A binder to this site on nuclear transport factor 2 from Gastropoda has to cover nonpolar side chains spread across helices and strands, while leaving the neighboring amides and hydroxyls with hydrogen-bond partners. All structures and binding outcomes here are computed predictions, with no experiment behind them.

Target sequence: MNPNFDTIGKQFVEQYYSVFDQKEIRGQVAIMYHPTDALLTFEGQQFQGVDAIAEKMKTIPLDNMMRQITTIDCQPTMDGGVLVNVIGQLKNSAENDKPLGFSQTFVLKPANNSFFIFHDIFRLVIHNM

Starting minibinder, 63 residues: SFKFFALAAFKDPELLAAFTKWMFANEDEEFESDEEFLDKAFEFLKKQGFSEEKIKELLEAAQ

The binder presents its first two helices and adjoining loops to the site. Each round modifies the incumbent, the best design so far.

## Round 1: K3N/F4M

Binder K3 has no stable target contact, while F4, in helix 1, rests on target I31 and F116. The substitutions bring a probable improvement in predicted binding and are kept. M4 lies against target S114 and F116 and hydrogen-bonds to S114 through its backbone; N3 only grazes the target. Binder F2 gains backbone hydrogen bonds to target N113 and S114, and binder F5 reaches target L108, suggesting that the whole segment seats better.

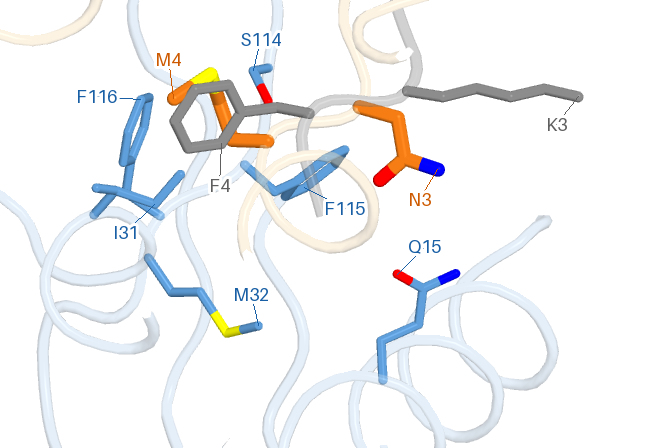
F4M and K3N, with old side chains gray, new ones orange, and target residues, including I31, S114 and F116, blue. Each close-up shows one of several predicted models, with close polar atoms joined by dashes; a bond that most other predictions lack is treated as absent in the text.

## Round 2: M4Q/F5S/A8R

In helix 1, M4 meets target S114 and F116, F5 sits among target F12, Q15, M32, L108, F115 and F116, and A8 faces target V19, I31 and M32. For this variant, modelled binding deteriorates sharply. No reliable bound arrangement emerges, plausibly because polar side chains replace nonpolar ones against a greasy surface.

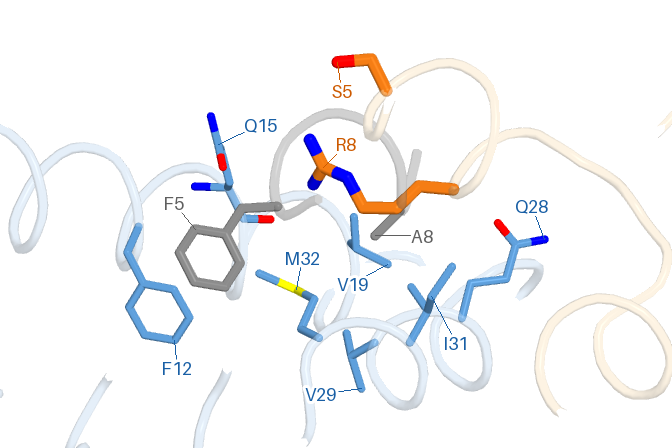
A8R and F5S beside target F12, V19, I31 and M32.

## Round 3: F2R/F10T/M23R

Binder loop residues F2 and F10 make backbone hydrogen bonds, the first to target N113 and S114, the second to target Q28. M23, in helix 2, touches target N112. Carrying these substitutions, the binder is expected to attach far less firmly. Its placement becomes uncertain. Backbone bonds need no particular side chain, but the replacements may disturb the shape that presents them.

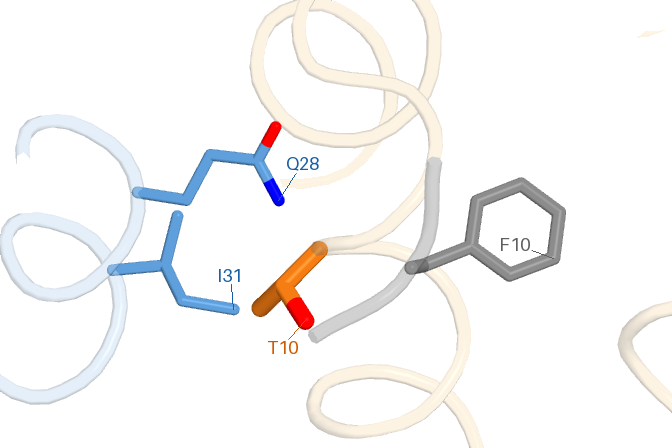
F10T, laid onto the incumbent's pose, near target Q28 and I31.

## Round 4: S1T/F5L/F24V

Binder S1 touches target N113, F5 occupies the nonpolar cluster, and F24, in helix 2, covers target H34, P35, N112 and F116. Predicted binding after these substitutions is far worse than the incumbent's. The complex is poorly defined. Leucine and valine remain hydrophobic, so ring size or shape may matter at one or both sites.

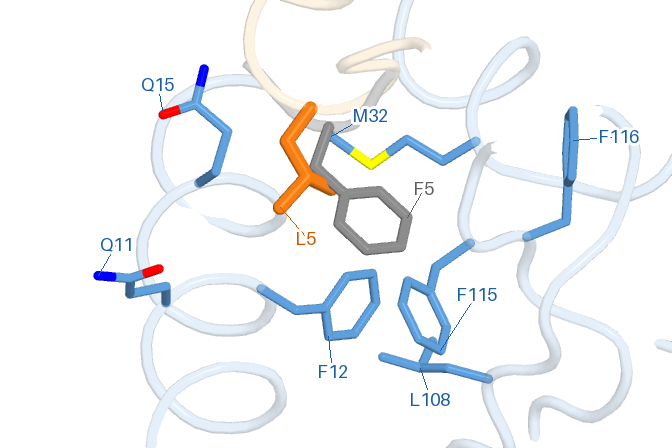
F5L among target F12, M32, L108, F115 and F116.

## Round 5: S1N/F5I/F24M

The same binder positions change: S1 beside target N113, F5 in the cluster, and F24 over target H34 and P35. The prediction is a severe impairment. Again no dependable binding mode appears, which suggests that branched isoleucine and flexible methionine cannot together replace the flat rings.

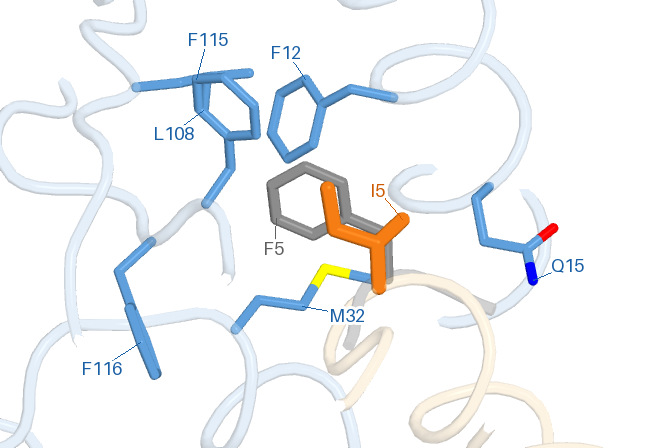
F5I with target F12, Q15, M32 and L108.

## Round 6: A9V/M23S

A9, in binder helix 1, skims target V19, I25 and Q28, while M23 leans on target N112. For A9V/M23S, computed binding falls steeply. The model cannot place the binder with confidence. Valine and serine both favor helices less than the residues they replace, a possible cause.

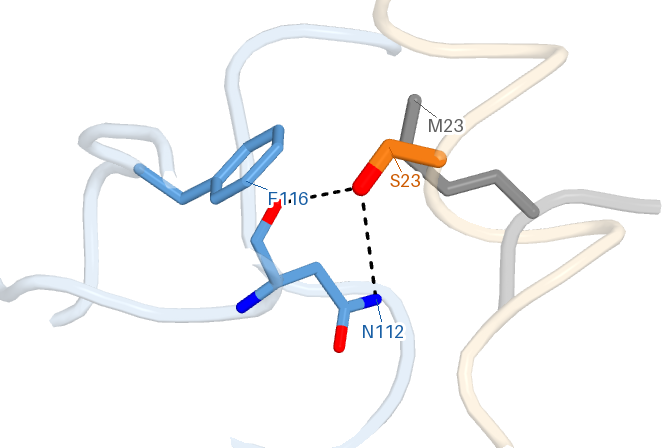
M23S next to target N112 and F116.

## Round 7: S1T/P13N/L16A

Binder S1 contacts target N113. In helix 2, P13 brushes target Q28, and L16 lies against target Q28 and I31. With these substitutions, the binder is predicted to hold much less firmly. No trustworthy contacts remain to interpret. Losing proline might loosen the start of helix 2, but its effect is not isolated.

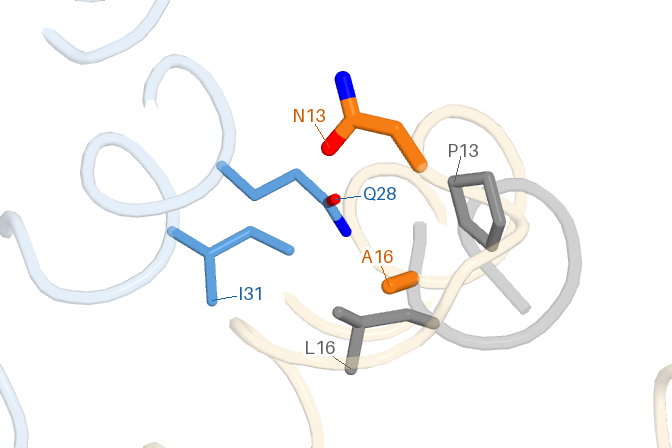
L16A and P13N facing target Q28 and I31.

## Round 8: S1M/T20V/A61M

Binder S1 touches target N113, T20 in helix 2 just reaches target I31, and A61 in helix 4 has no lasting contact. Modelled binding is better than the incumbent's, and the variant takes over. M1 spreads across target N113, S114 and F115, while V20 settles on target I31, a methyl replacing the hydroxyl. Either gain in packing could be responsible; M61 stays off the interface.

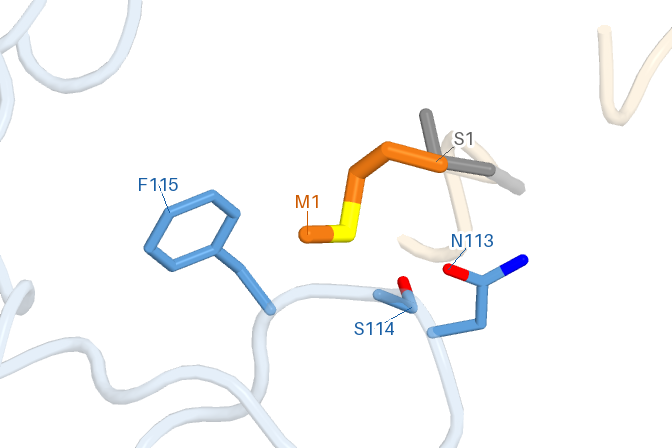
S1M alongside target N113, S114 and F115.

## Round 9: M23A

This substitution shortens the helix 2 methionine that rests on target N112. The result is a probable large impairment of predicted binding. A23 scarcely reaches N112, and binder D34 loses its hydrogen bond to target N113, although binder M4 gains packing against target S114. The cost may therefore arise partly away from the substituted position.

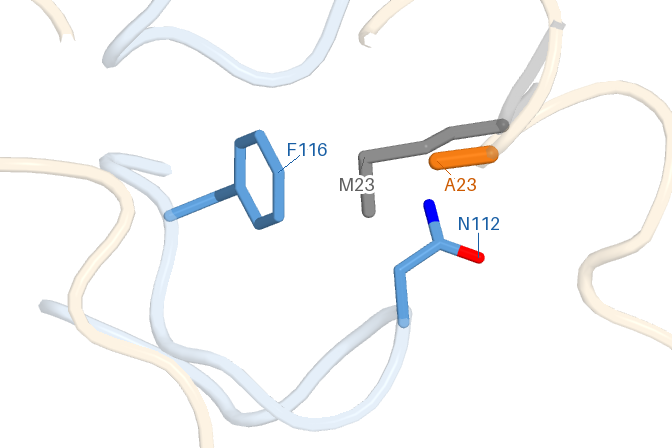
M23A with target N112 and F116.

## Round 10: A9L/F24N

Binder A9 lightly contacts target V19, I25 and Q28, and F24 covers target H34, P35, N112 and F116. For this pair, binding is expected to deteriorate greatly. The bound geometry is unresolved. A small amide seems a poor replacement for a broad ring, though A9L may contribute.

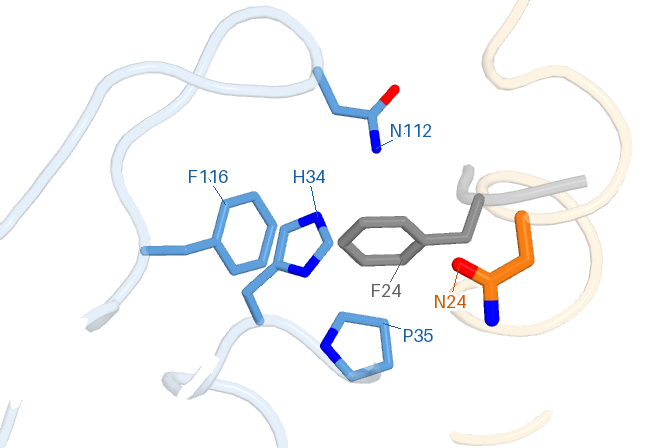
F24N, overlaid on the incumbent's pose, with target H34, P35, N112 and F116.

## Round 11: M1S/M4Y

Binder M1 spans target N113 to F115, and M4 engages target S114 and F116. Carrying M1S/M4Y, the binder attaches far less firmly in the prediction. Y4 packs well and hydrogen-bonds to the backbone of target I31, but S1 retains only a faint contact. Binder F2 loses its bond to target S114, and F5 loses target L108 and F116. The new bond apparently cannot offset these losses.

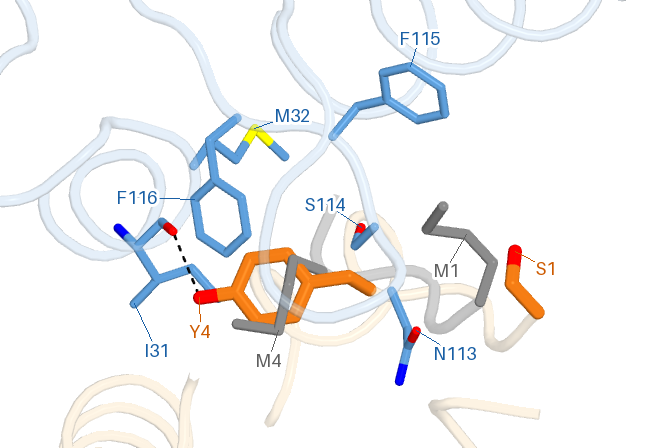
M4Y and M1S near target I31, N113, S114 and F116.

## Round 12: L16A/F42K/K54D

Binder L16 rests on target I31; F42 in helix 3 and K54 in helix 4 have no persistent target contacts. Predicted binding is better than the incumbent's, so all three carry forward. A16 hardly meets I31, and K42 and D54 remain outside the interface. At target Q28, binder P13 gains packing while F10 loses its backbone bond. These contacts do not explain the gain, but L16A is evidently tolerated here.

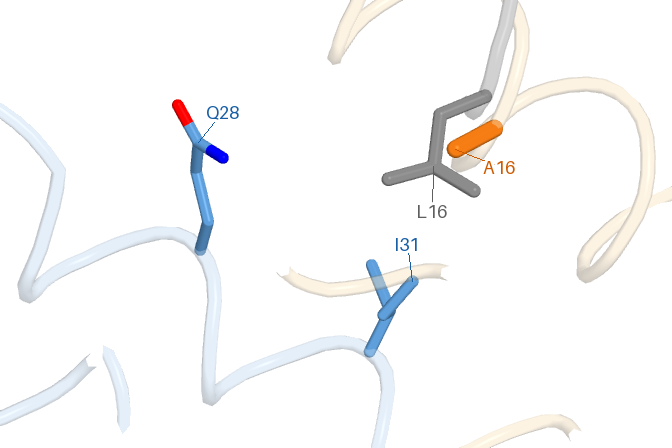
L16A opposite target Q28 and I31.

## Round 13: A9P/M23Y

Binder A9 grazes target V19 and Q28, and M23 now contacts target N112 and F116. The modelled effect on binding is a probable impairment. Yet P9 meets target V19, and Y23 keeps the methionine's partners while hydrogen-bonding to the target backbone at A111, N113 and S114. Binder F24 loses target N112, and M4 trades packing for a backbone bond at target S114. Proline may strain helix 1, or tyrosine may crowd its neighbor.

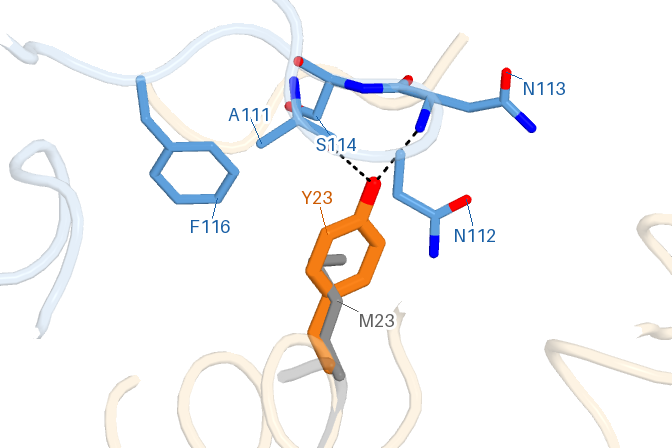
M23Y beside target A111, N112, N113, S114 and F116.

## Round 14: M1Y/F5Y/M23N

Binder M1 lies along target N113 to F115, F5 contacts target F12, M32, L108 and F115, and M23 meets target N112 and F116. For this variant, predicted binding worsens drastically. No convincing complex forms. Burying a tyrosine hydroxyl in the nonpolar cluster could be costly, although the other substitutions cloud that reading.

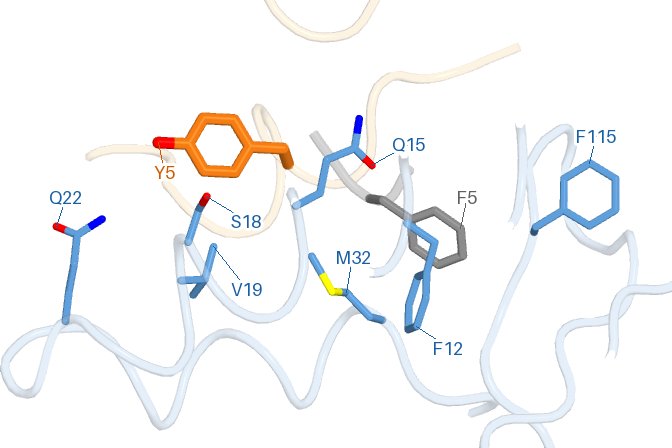
F5Y with target F12, Q15, V19, M32 and F115.

## Round 15: M23A

Binder M23, touching target N112 and F116, is shortened again, now alongside L16A/F42K/K54D. Carrying M23A, the binder is expected to attach more firmly, and it becomes the incumbent. A23 keeps contact with N112, binder M4 regains its backbone bond to target S114, and binder A8 gains target V19. Unlike in round 9, the bond from binder D34 to target N113 is present. The intervening substitutions may let helix 2 sit in a way that suits a smaller residue.

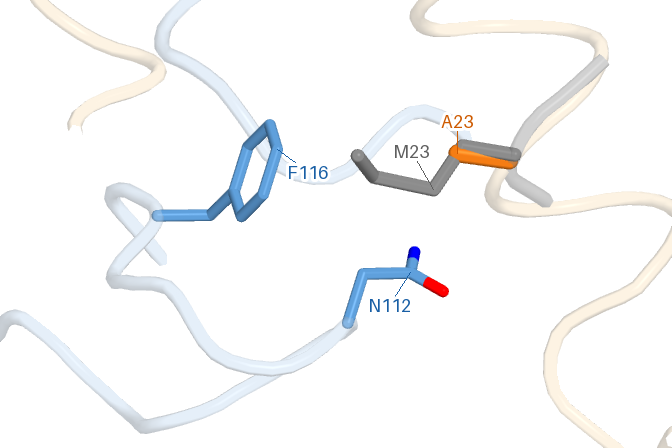
M23A near target N112 and F116.

## Round 16: F5A/F10L/F24M

Binder F5 fills the nonpolar cluster, F10 brushes target Q28, and F24 covers target H34, P35, A111 and F116. Computed binding afterward is much worse than the incumbent's. The binder finds no well-defined position, plausibly because two broadly contacting rings disappear together.

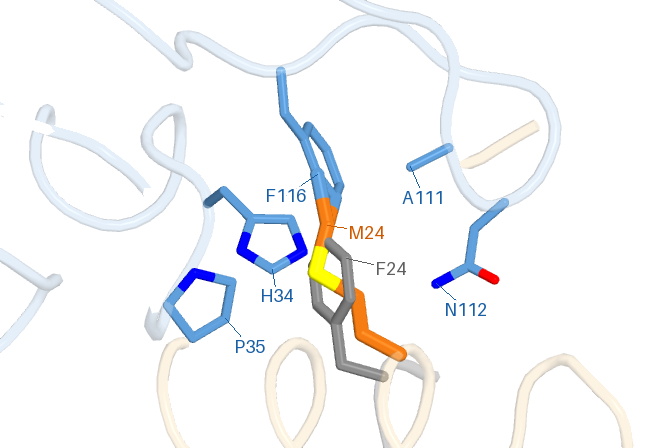
F24M against target H34, P35, A111 and F116.

## Round 17: M4H/L7I/A8N

In helix 1, M4 engages target S114 and F116, L7 skims target I31, and A8 nestles against target V19 and M32, its backbone bonded to target Q28. The forecast for binding is a major impairment. The model gives no credible placement. Asparagine may be too large and polar for the alanine's niche, though M4H or L7I could share the blame.

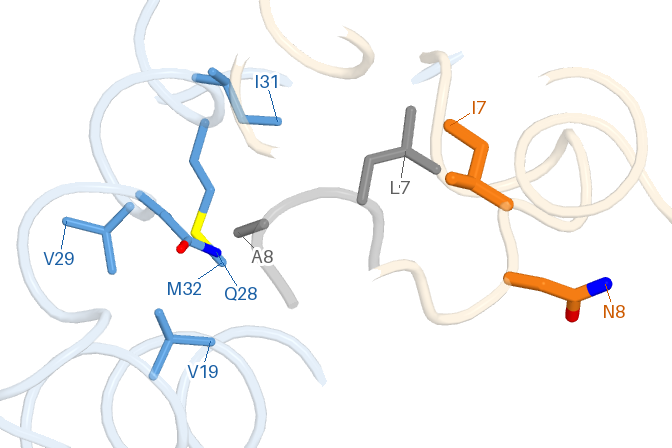
A8N and L7I, superimposed on the incumbent's pose, with target V19, Q28, I31 and M32.

## What the predictions favor

The best design comes from round 15 and carries S1M/K3N/F4M/L16A/T20V/M23A/F42K/K54D/A61M. Its predicted binding is far better than the starting design's, and its interface is confidently modelled.

Final sequence: MFNMFALAAFKDPELAAAFVKWAFANEDEEFESDEEFLDKAKEFLKKQGFSEEDIKELLEMAQ

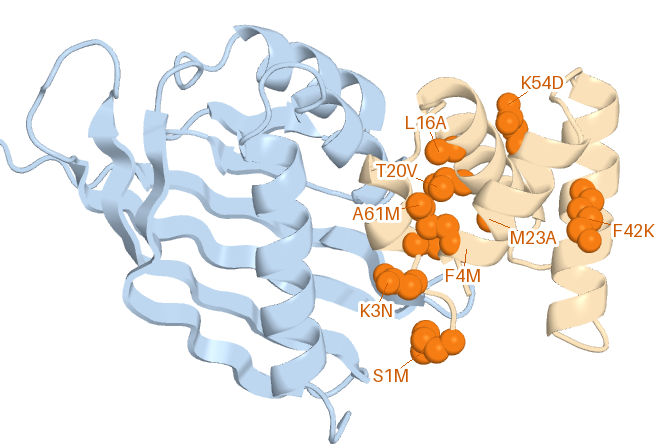
The final complex, with the target pale blue, the binder pale orange, and side chains that differ from the start as orange spheres.

The predictions favor phenylalanine at binder position 5, among target F12, M32, L108, F115 and F116, and at position 24, over target H34, P35, A111 and F116. Small, nonpolar A8 fits against target V19 and M32. Every variant replacing one of these three fares far worse, though always with other substitutions present.

Around them, the favored design places flexible methionines at positions 1 and 4 along target N113 to F116, and valine at 20 against target I31 and F116. Target N113 and S114 find hydrogen-bond partners in the backbone of binder F2 and M4 and in binder D34, while target Q28 bonds to the backbone of binder A8. Position 23 depends on context, with alanine helping only once L16A/F42K/K54D is present.

The predictions argue against shrinking the two rings, putting polar groups at positions 5, 8 or 24, and adding hydrogen bonds at the expense of existing packing.